# Interface mutations in a nanobody designed against a sel1 repeat protein

The target is a sel1 repeat family protein from Campylobacter concisus.

Target sequence: MKKSILFLAFAVLSLSANWDENMQNCINKSDAKACESFTKKLSSECENKDKTSCFLYADMLGRGLGVEKDMVRSYEIFKSLCENGSSEACYELATNICKETA

Starting nanobody, numbered sequentially along the chain: QVQLQESGGGLVQPGGSLRLSCAASGLTFIILNMSWYRQAPGKERELVATTDSFFGNTQYADSVKGRFTISRDNAKNTVSLQMNSLKPEDTAVYYCNLYAFYGRRYRFYWGQGTQVTVSS

All structures and outcomes here are computed predictions, not laboratory measurements.

## 1. Positions 53, 55 and 101

The first design changes binder Ser53 to Asn, Phe55 to Ile and Phe101 to Asn. Ser53 grazes target Thr52, binder Phe55 rests against target Trp19, Lys41 and Glu45, and Phe101 meets target Phe55, Asp59 and Glu92. Relative to the start, this is expected to hurt. No reliable pose emerges, perhaps because aromatic surface is lost.

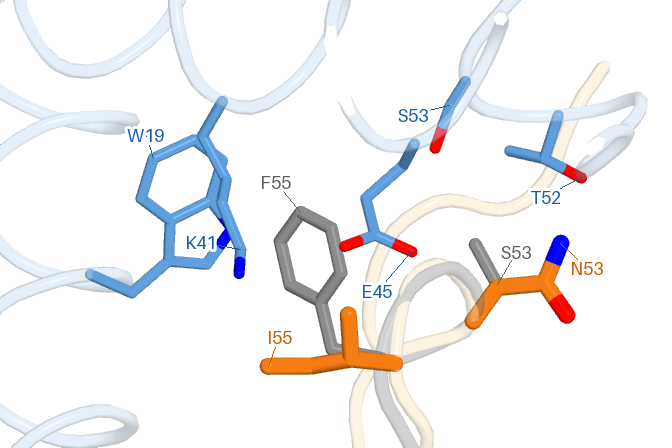
Phe55 to Ile and Ser53 to Asn (old gray, new orange), overlaid on the earlier pose near target Trp19, Lys41 and Thr52 (blue). The close-ups each come from a single predicted structure, whose polar contacts are dashed; only those that persist from model to model count as bonds in the text.

## 2. Positions 28 and 99

Binder Thr28 to Arg and Tyr99 to Arg replace residues that touch target Tyr91 and the Met23/Gln24 pair, respectively. These mutations are expected to hurt, so the starting design stands. The complex cannot be placed confidently; a charged group may suit the nonpolar target Met23 poorly.

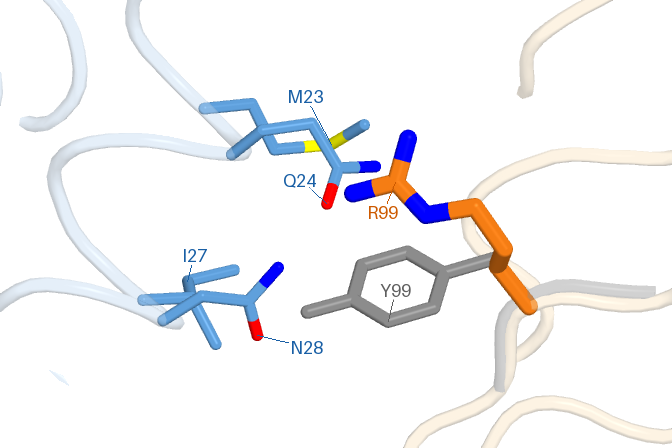
Tyr99 to Arg, overlaid on the earlier pose near target Met23 and Gln24.

## 3. Positions 54 and 99

This design combines binder Phe54 to Val with Tyr99 to Phe. Phe54 contacts target Leu42, Thr52 and Leu56, and Tyr99 contacts target Met23 and Gln24. The pair is expected to be neutral and is not kept. Val54 retains only target Leu56, while Phe99 reaches target Ile27 and binder Phe55 gains target Asp20, possibly offsetting the losses.

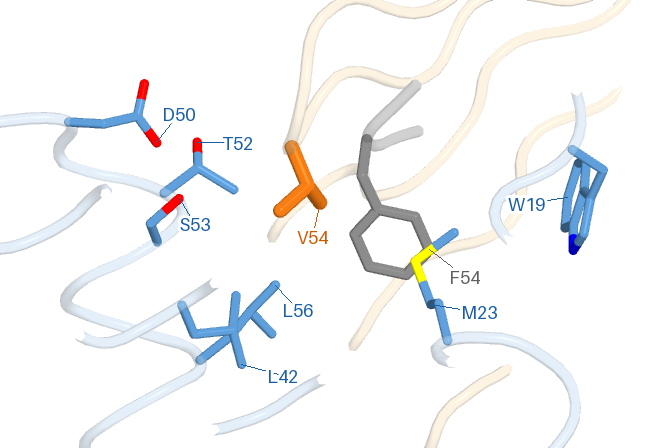
Phe54 to Val beside target Leu42, Thr52 and Leu56.

## 4. Positions 101 and 103

In the binder's CDR3 loop, the mutations are Phe101 to Arg and Gly103 to Arg. Phe101 lies against target Phe55, Asp59 and Glu92, while Gly103 has no stable partner. The change is expected to help, and this becomes the best design so far.

Arg101 keeps the contact with target Phe55 and forms salt bridges to Asp59 and Glu92. Arg103 makes a salt bridge and a backbone hydrogen bond to target Glu88 and leans on Tyr91. Positive charge probably complements this acidic patch, though neither mutation is tested alone.

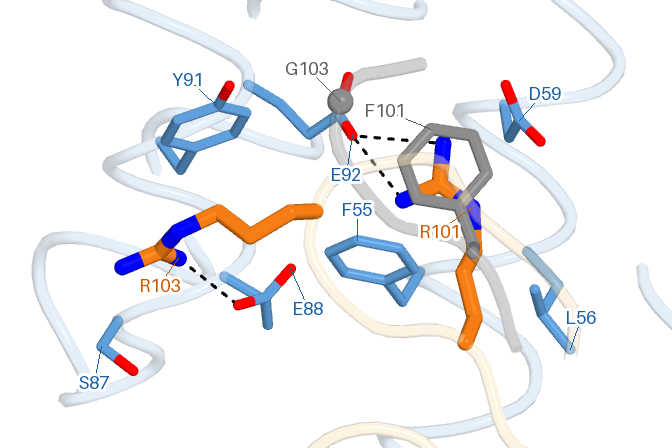
Phe101 to Arg and Gly103 to Arg among target Asp59, Glu88 and Glu92.

## 5. Positions 32 and 101

Next come binder Leu32 to Met and Arg101 to Lys. Leu32 touches target Met23 and Leu56, and Arg101 bridges target Asp59 and Glu92. Together they are expected to hurt badly, and the pose becomes uncertain. Hydrophobicity and charge are preserved, so side-chain shape probably matters at one or both sites.

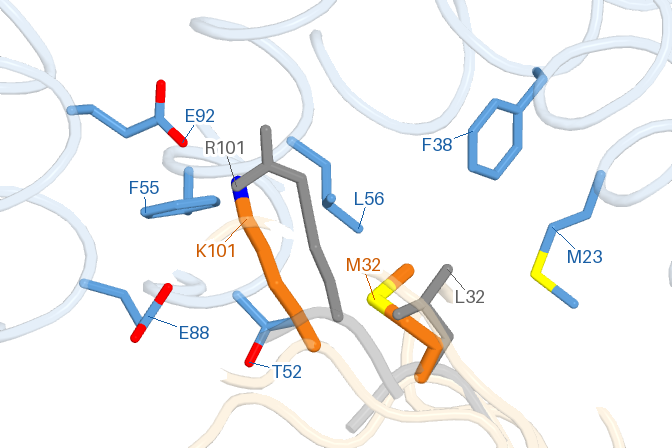
Arg101 to Lys and Leu32 to Met, overlaid on the earlier pose near target Met23, Leu56 and Glu92.

## 6. Positions 54 and 55

In CDR2, the binder takes Phe54 to Tyr and Phe55 to Ser. Phe54 now contacts target Met23, Leu42, Thr52, Ser53 and Leu56, and binder Phe55 contacts target Lys41 and Glu45. This is expected to help, and both mutations carry forward.

Tyr54 hydrogen-bonds to target Asp20 and nestles against Met23, Phe38, Lys41 and Leu42. Ser55 only brushes target Lys41, and binder Tyr99 and Phe108 gain target Trp19. The tyrosine hydroxyl may anchor its ring in a largely nonpolar site, although Ser55 could also contribute.

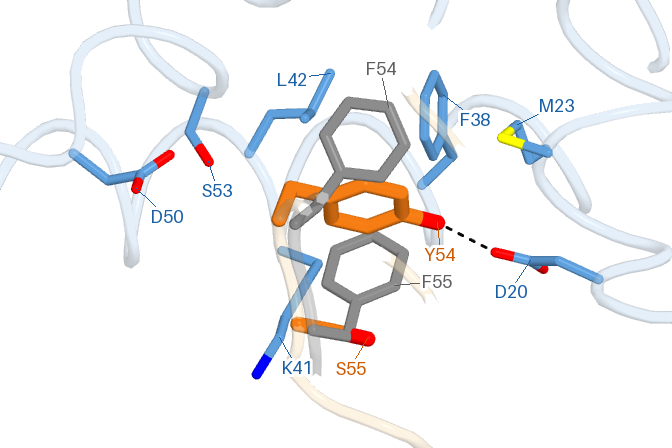
Phe54 to Tyr and Phe55 to Ser near target Asp20, Phe38 and Lys41.

## 7. Positions 54 and 103

Binder Tyr54 to Phe and Arg103 to Gly restore the starting residues at sites bonded to target Asp20 and Glu88, respectively. The reversal is expected to hurt severely, and no dependable pose results. Removing the hydroxyl, the salt bridge or both is the likely cause.

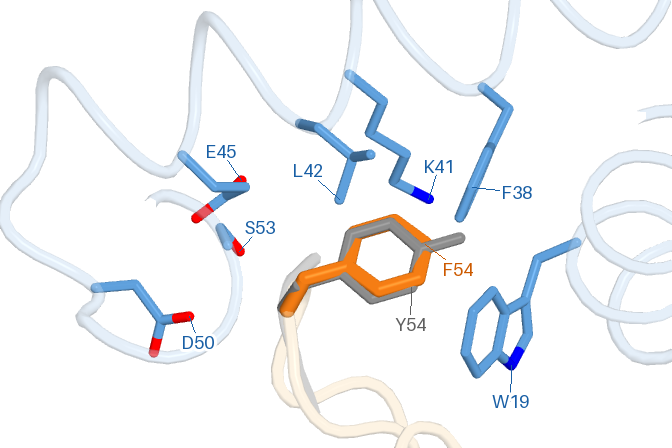
Tyr54 to Phe near target Phe38, Lys41 and Leu42.

## 8. Positions 28, 30 and 52

The binder mutations are Thr28 to Ser, Ile30 to Val and Asp52 to Tyr. Thr28 skims target Ser87 and Glu88, Ile30 touches target Phe55, Leu56 and Glu88, and Asp52 sits near the similarly charged target Asp20. The set is expected to help, giving a new best design so far.

Tyr52 rests on target Asp20 and hydrogen-bonds to the backbone of Trp19 and Asp20. Ser28 stays peripheral, Val30 loses target Leu56, and binder Leu47 and Ser53 gain target Asn18 and Thr52, respectively. Exchanging repulsion for hydrogen bonds is a plausible explanation, but the mutations are not separated.

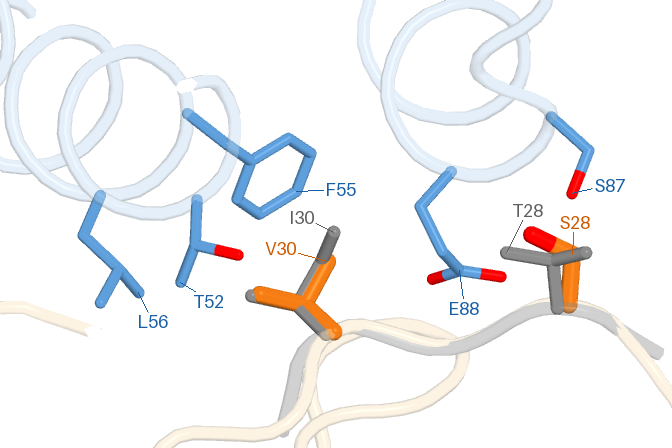
Ile30 to Val and Thr28 to Ser near target Phe55, Ser87 and Glu88.

## 9. Positions 54, 59 and 103

This design changes binder Tyr54 to Gln, Gln59 to Ile and Arg103 to Val. Their target partners include Asp20, Trp19 and Glu88, respectively. It is expected to hurt greatly. The placement is unreliable, but losing both the aromatic ring and the salt bridge may be responsible.

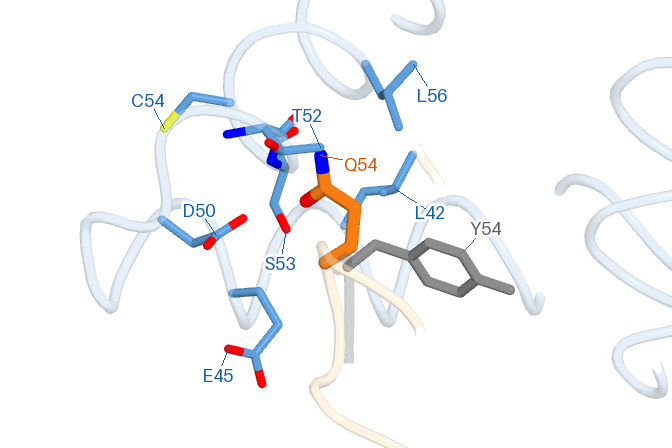
Tyr54 to Gln, overlaid on the earlier pose near target Leu42 and Glu45.

## 10. Positions 53 and 54

Binder Ser53 to Asp accompanies Tyr54 to Arg. Ser53 touches target Thr52, and Tyr54 sits against target Asp20, Met23, Phe38 and Leu42. The pair is expected to hurt substantially. Asp53 hydrogen-bonds to target Thr52, while Arg54 leaves the tyrosine's site for a salt bridge with target Glu45. These polar contacts apparently cannot replace the lost ones.

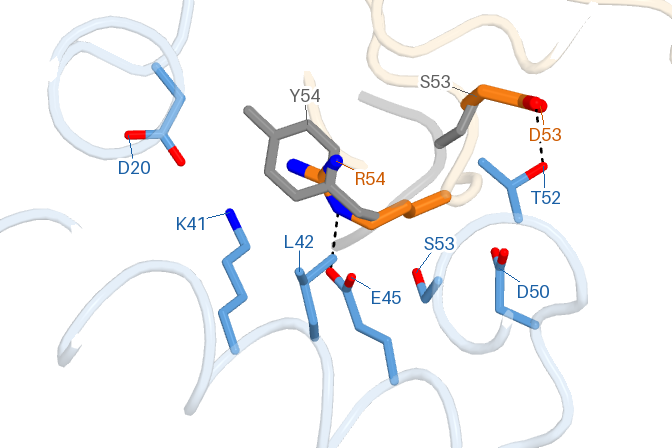
Tyr54 to Arg and Ser53 to Asp near target Glu45, Asp50 and Thr52.

## 11. Positions 99 and 108

Here the binder takes Tyr99 to Trp and Phe108 to Met. Tyr99 contacts target Met23, and Phe108 has no consistent partner. This is expected to hurt. Trp99 adds target Gln24, Ile27 and Asn28, Met108 stays unengaged, and binder Leu32, Leu47 and Arg104 lose some packing. The larger ring may disturb the fit elsewhere.

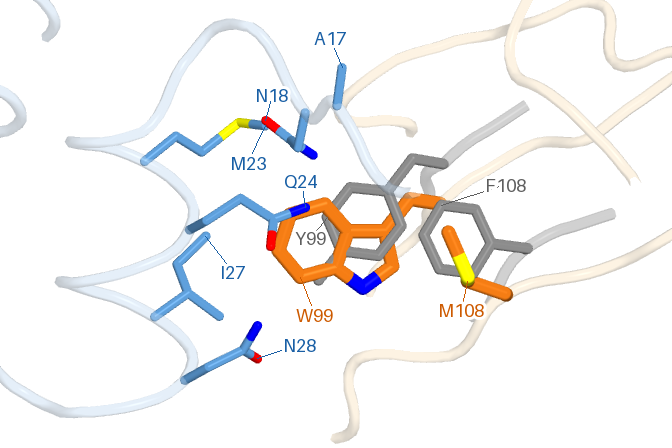
Tyr99 to Trp and Phe108 to Met near target Met23, Gln24 and Ile27.

## 12. Positions 50, 101 and 103

The mutations are binder Thr50 to Gly, Arg101 to Tyr and Arg103 to Leu. Thr50 touches target Trp19, and the arginines pair with target Asp59, Glu88 and Glu92. The combination is expected to hurt badly. Gly50 loses contact, Tyr101 keeps target Phe55 and hydrogen-bonds to Glu92, and Leu103 keeps only target Tyr91. Neutral side chains seem poor substitutes for the salt bridges.

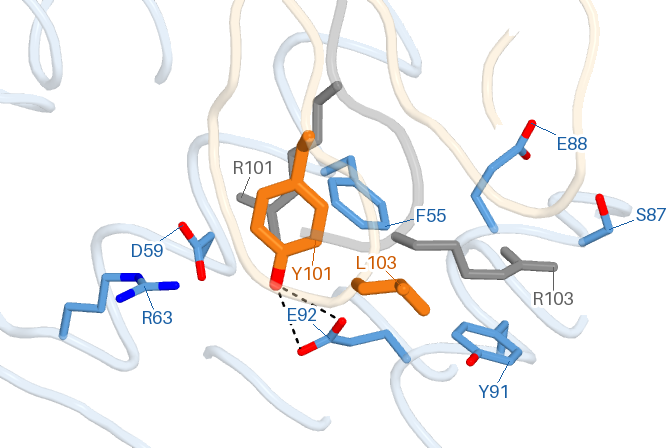
Arg101 to Tyr and Arg103 to Leu near target Asp59, Glu88 and Glu92.

## 13. Positions 28, 31 and 54

Binder Ser28 to Thr and Ile31 to Val alter residues that graze the target, while Tyr54 to Leu replaces a partner of target Asp20. The design is expected to hurt severely. Thr28 and Val31 remain marginal, and Leu54 meets target Trp19, Phe38, Leu42, Thr52 and Leu56. The pose shifts, and binder positions 52 and 54 both lose their hydrogen bonds to Asp20, suggesting that nonpolar packing alone is insufficient.

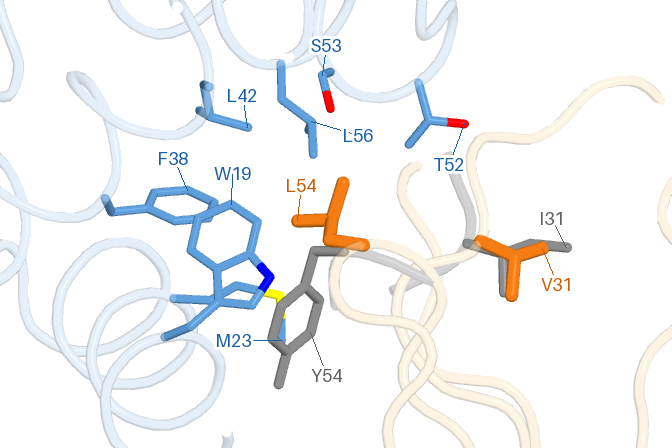
Tyr54 to Leu and Ile31 to Val near target Phe38, Leu42 and Thr52, with the old binder overlaid on the new pose.

## 14. Positions 54 and 102

Binder Tyr54 to Asn is paired with Tyr102 to Phe. Tyr54 bonds to target Asp20, and Tyr102 lies against target Glu88. These changes are expected to hurt. Phe102 keeps its contact, whereas Asn54 hydrogen-bonds to target Glu45, so the vacated tyrosine site is the likelier cause.

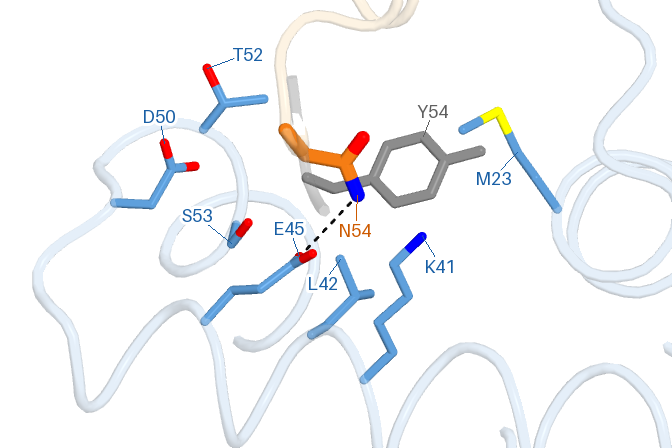
Tyr54 to Asn near target Met23, Leu42 and Glu45.

## 15. Positions 33 and 106

This design changes binder Asn33 to Arg and Tyr106 to Phe. Asn33 lightly touches target Asn18 and Met23, and Tyr106 rests on target Ile27. It is expected to hurt greatly. Arg33 finds no lasting partner, Phe106 adds target Leu56, and the binder shifts, losing packing against target Asn18 and Glu88. The long arginine may be hard to accommodate.

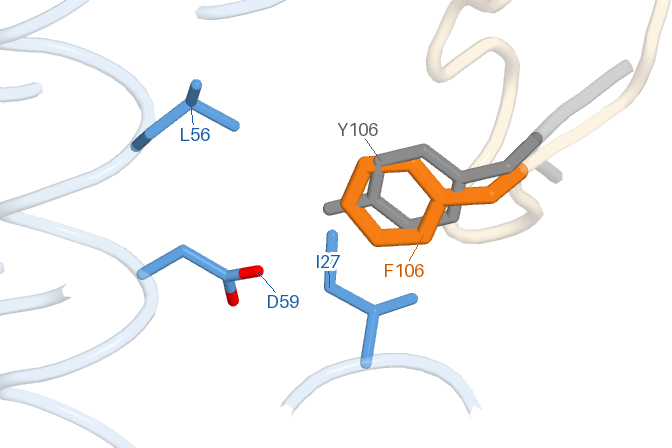
Tyr106 to Phe near target Ile27, Leu56 and Asp59.

## 16. Positions 30 and 104

The binder takes Val30 to Leu and Arg104 to Asn. Val30 contacts target Phe55 and Glu88, while Arg104 forms a salt bridge to target Glu92 and a hydrogen bond to Thr95. This pair is expected to hurt substantially. Leu30 trades target Glu88 for Thr52 and Leu56, and Asn104 keeps target Tyr91 and bonds to Asn96. Reduced engagement of the acidic patch is a likely reason.

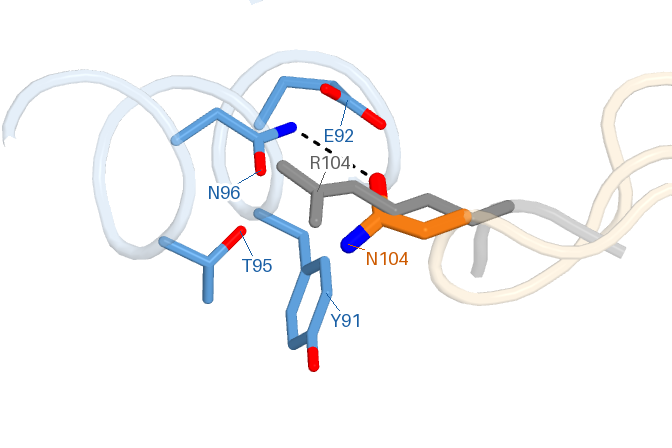
Arg104 to Asn near target Glu92, Thr95 and Asn96.

## 17. Positions 31 and 53

Binder Ile31 to Phe and Ser53 to Ala both lie by target Thr52, which Ile31 grazes and Ser53 contacts more fully. The mutations are expected to hurt. Both new residues only skim the target. Looser packing on Thr52 may contribute, but with gains elsewhere, the contacts give no clear explanation.

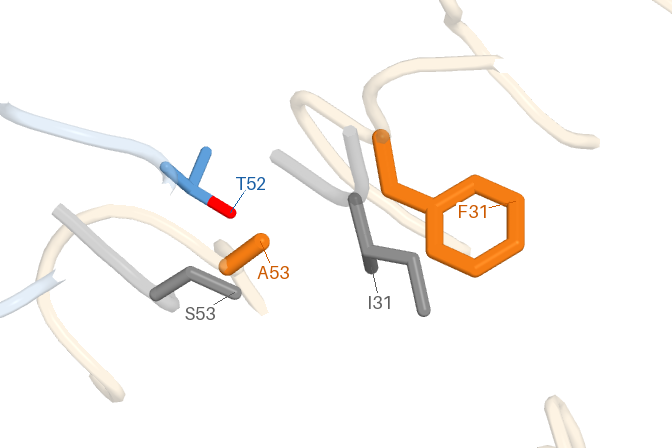
Ser53 to Ala and Ile31 to Phe beside target Thr52.

## 18. Positions 104 and 106

Binder Arg104 to Gln replaces a partner of target Tyr91, Glu92 and Thr95, and Tyr106 to Gln replaces a partner of target Ile27. Together they are expected to hurt badly. No trustworthy pose is found, plausibly because a salt bridge and an aromatic contact disappear at once.

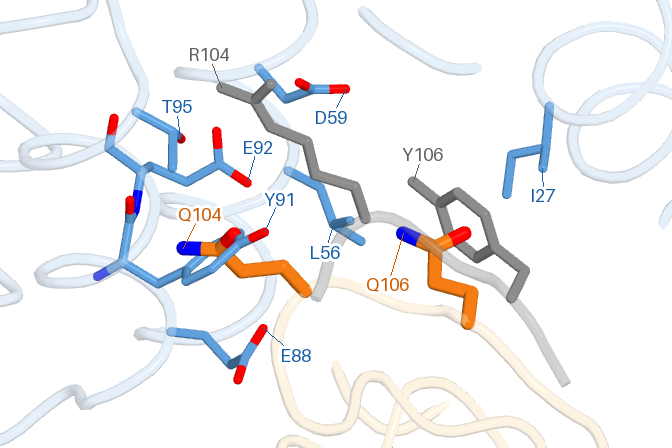
Arg104 to Gln and Tyr106 to Gln, overlaid on the earlier pose near target Ile27 and Glu92.

## 19. Positions 102 and 108

The mutations are binder Tyr102 to Leu and Phe108 to Leu. Tyr102 touches target Glu88, and Phe108 lacks a stable contact. The design is expected to hurt. Leu102 still meets Glu88 and Leu108 remains unengaged, so the contacts do not explain the result.

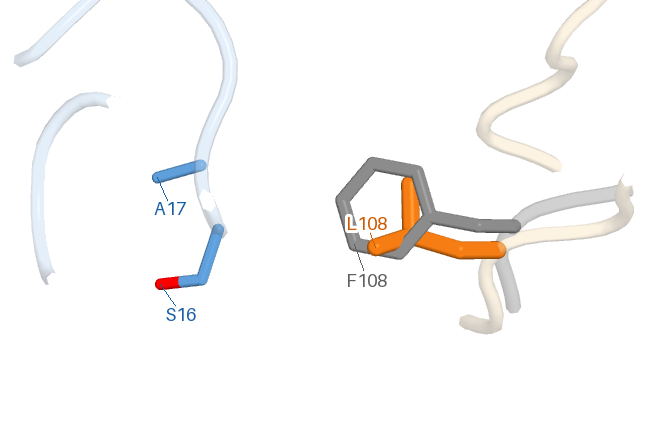
Phe108 to Leu near target Ser16 and Ala17.

## The best design and what the target favors

Design 8 is the best overall, with a confidently modelled interface that is predicted to be far better than the starting one. It carries Thr28 to Ser, Ile30 to Val, Asp52 to Tyr, Phe54 to Tyr, Phe55 to Ser, Phe101 to Arg and Gly103 to Arg.

Final sequence: QVQLQESGGGLVQPGGSLRLSCAASGLSFVILNMSWYRQAPGKERELVATTYSYSGNTQYADSVKGRFTISRDNAKNTVSLQMNSLKPEDTAVYYCNLYARYRRRYRFYWGQGTQVTVSS

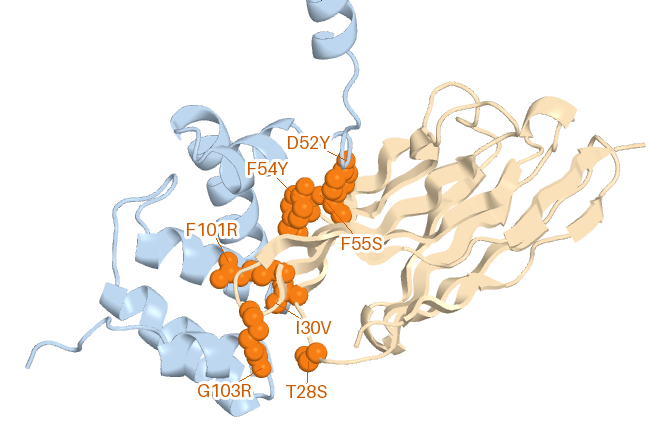
The final complex, with the target pale blue, the binder pale orange and the mutated side chains as orange spheres.

The predictions favor arginines at binder positions 101, 103 and 104, where they pair with target Asp59, Glu88 and Glu92 while lying against Phe55 and Tyr91. They also favor tyrosines at binder positions 52 and 54: the first bonds to the target backbone at Trp19 and Asp20, and the second combines a hydrogen bond to Asp20 with packing on Met23, Phe38 and Leu42. Binder Val30, Leu32, Tyr99 and Tyr106 supply further nonpolar contact, and Leu47, Thr50, Gln59 and Ala61 surround target Trp19.

The predictions disfavor designs that put an acid beside target Asp20, replace binder Tyr54, exchange those arginines for neutral residues, or use lysine at 101. Extra bulk at binder positions 31, 33 or 99 also accompanies poorer outcomes. Because every design changes several residues, these preferences for individual positions remain inferences.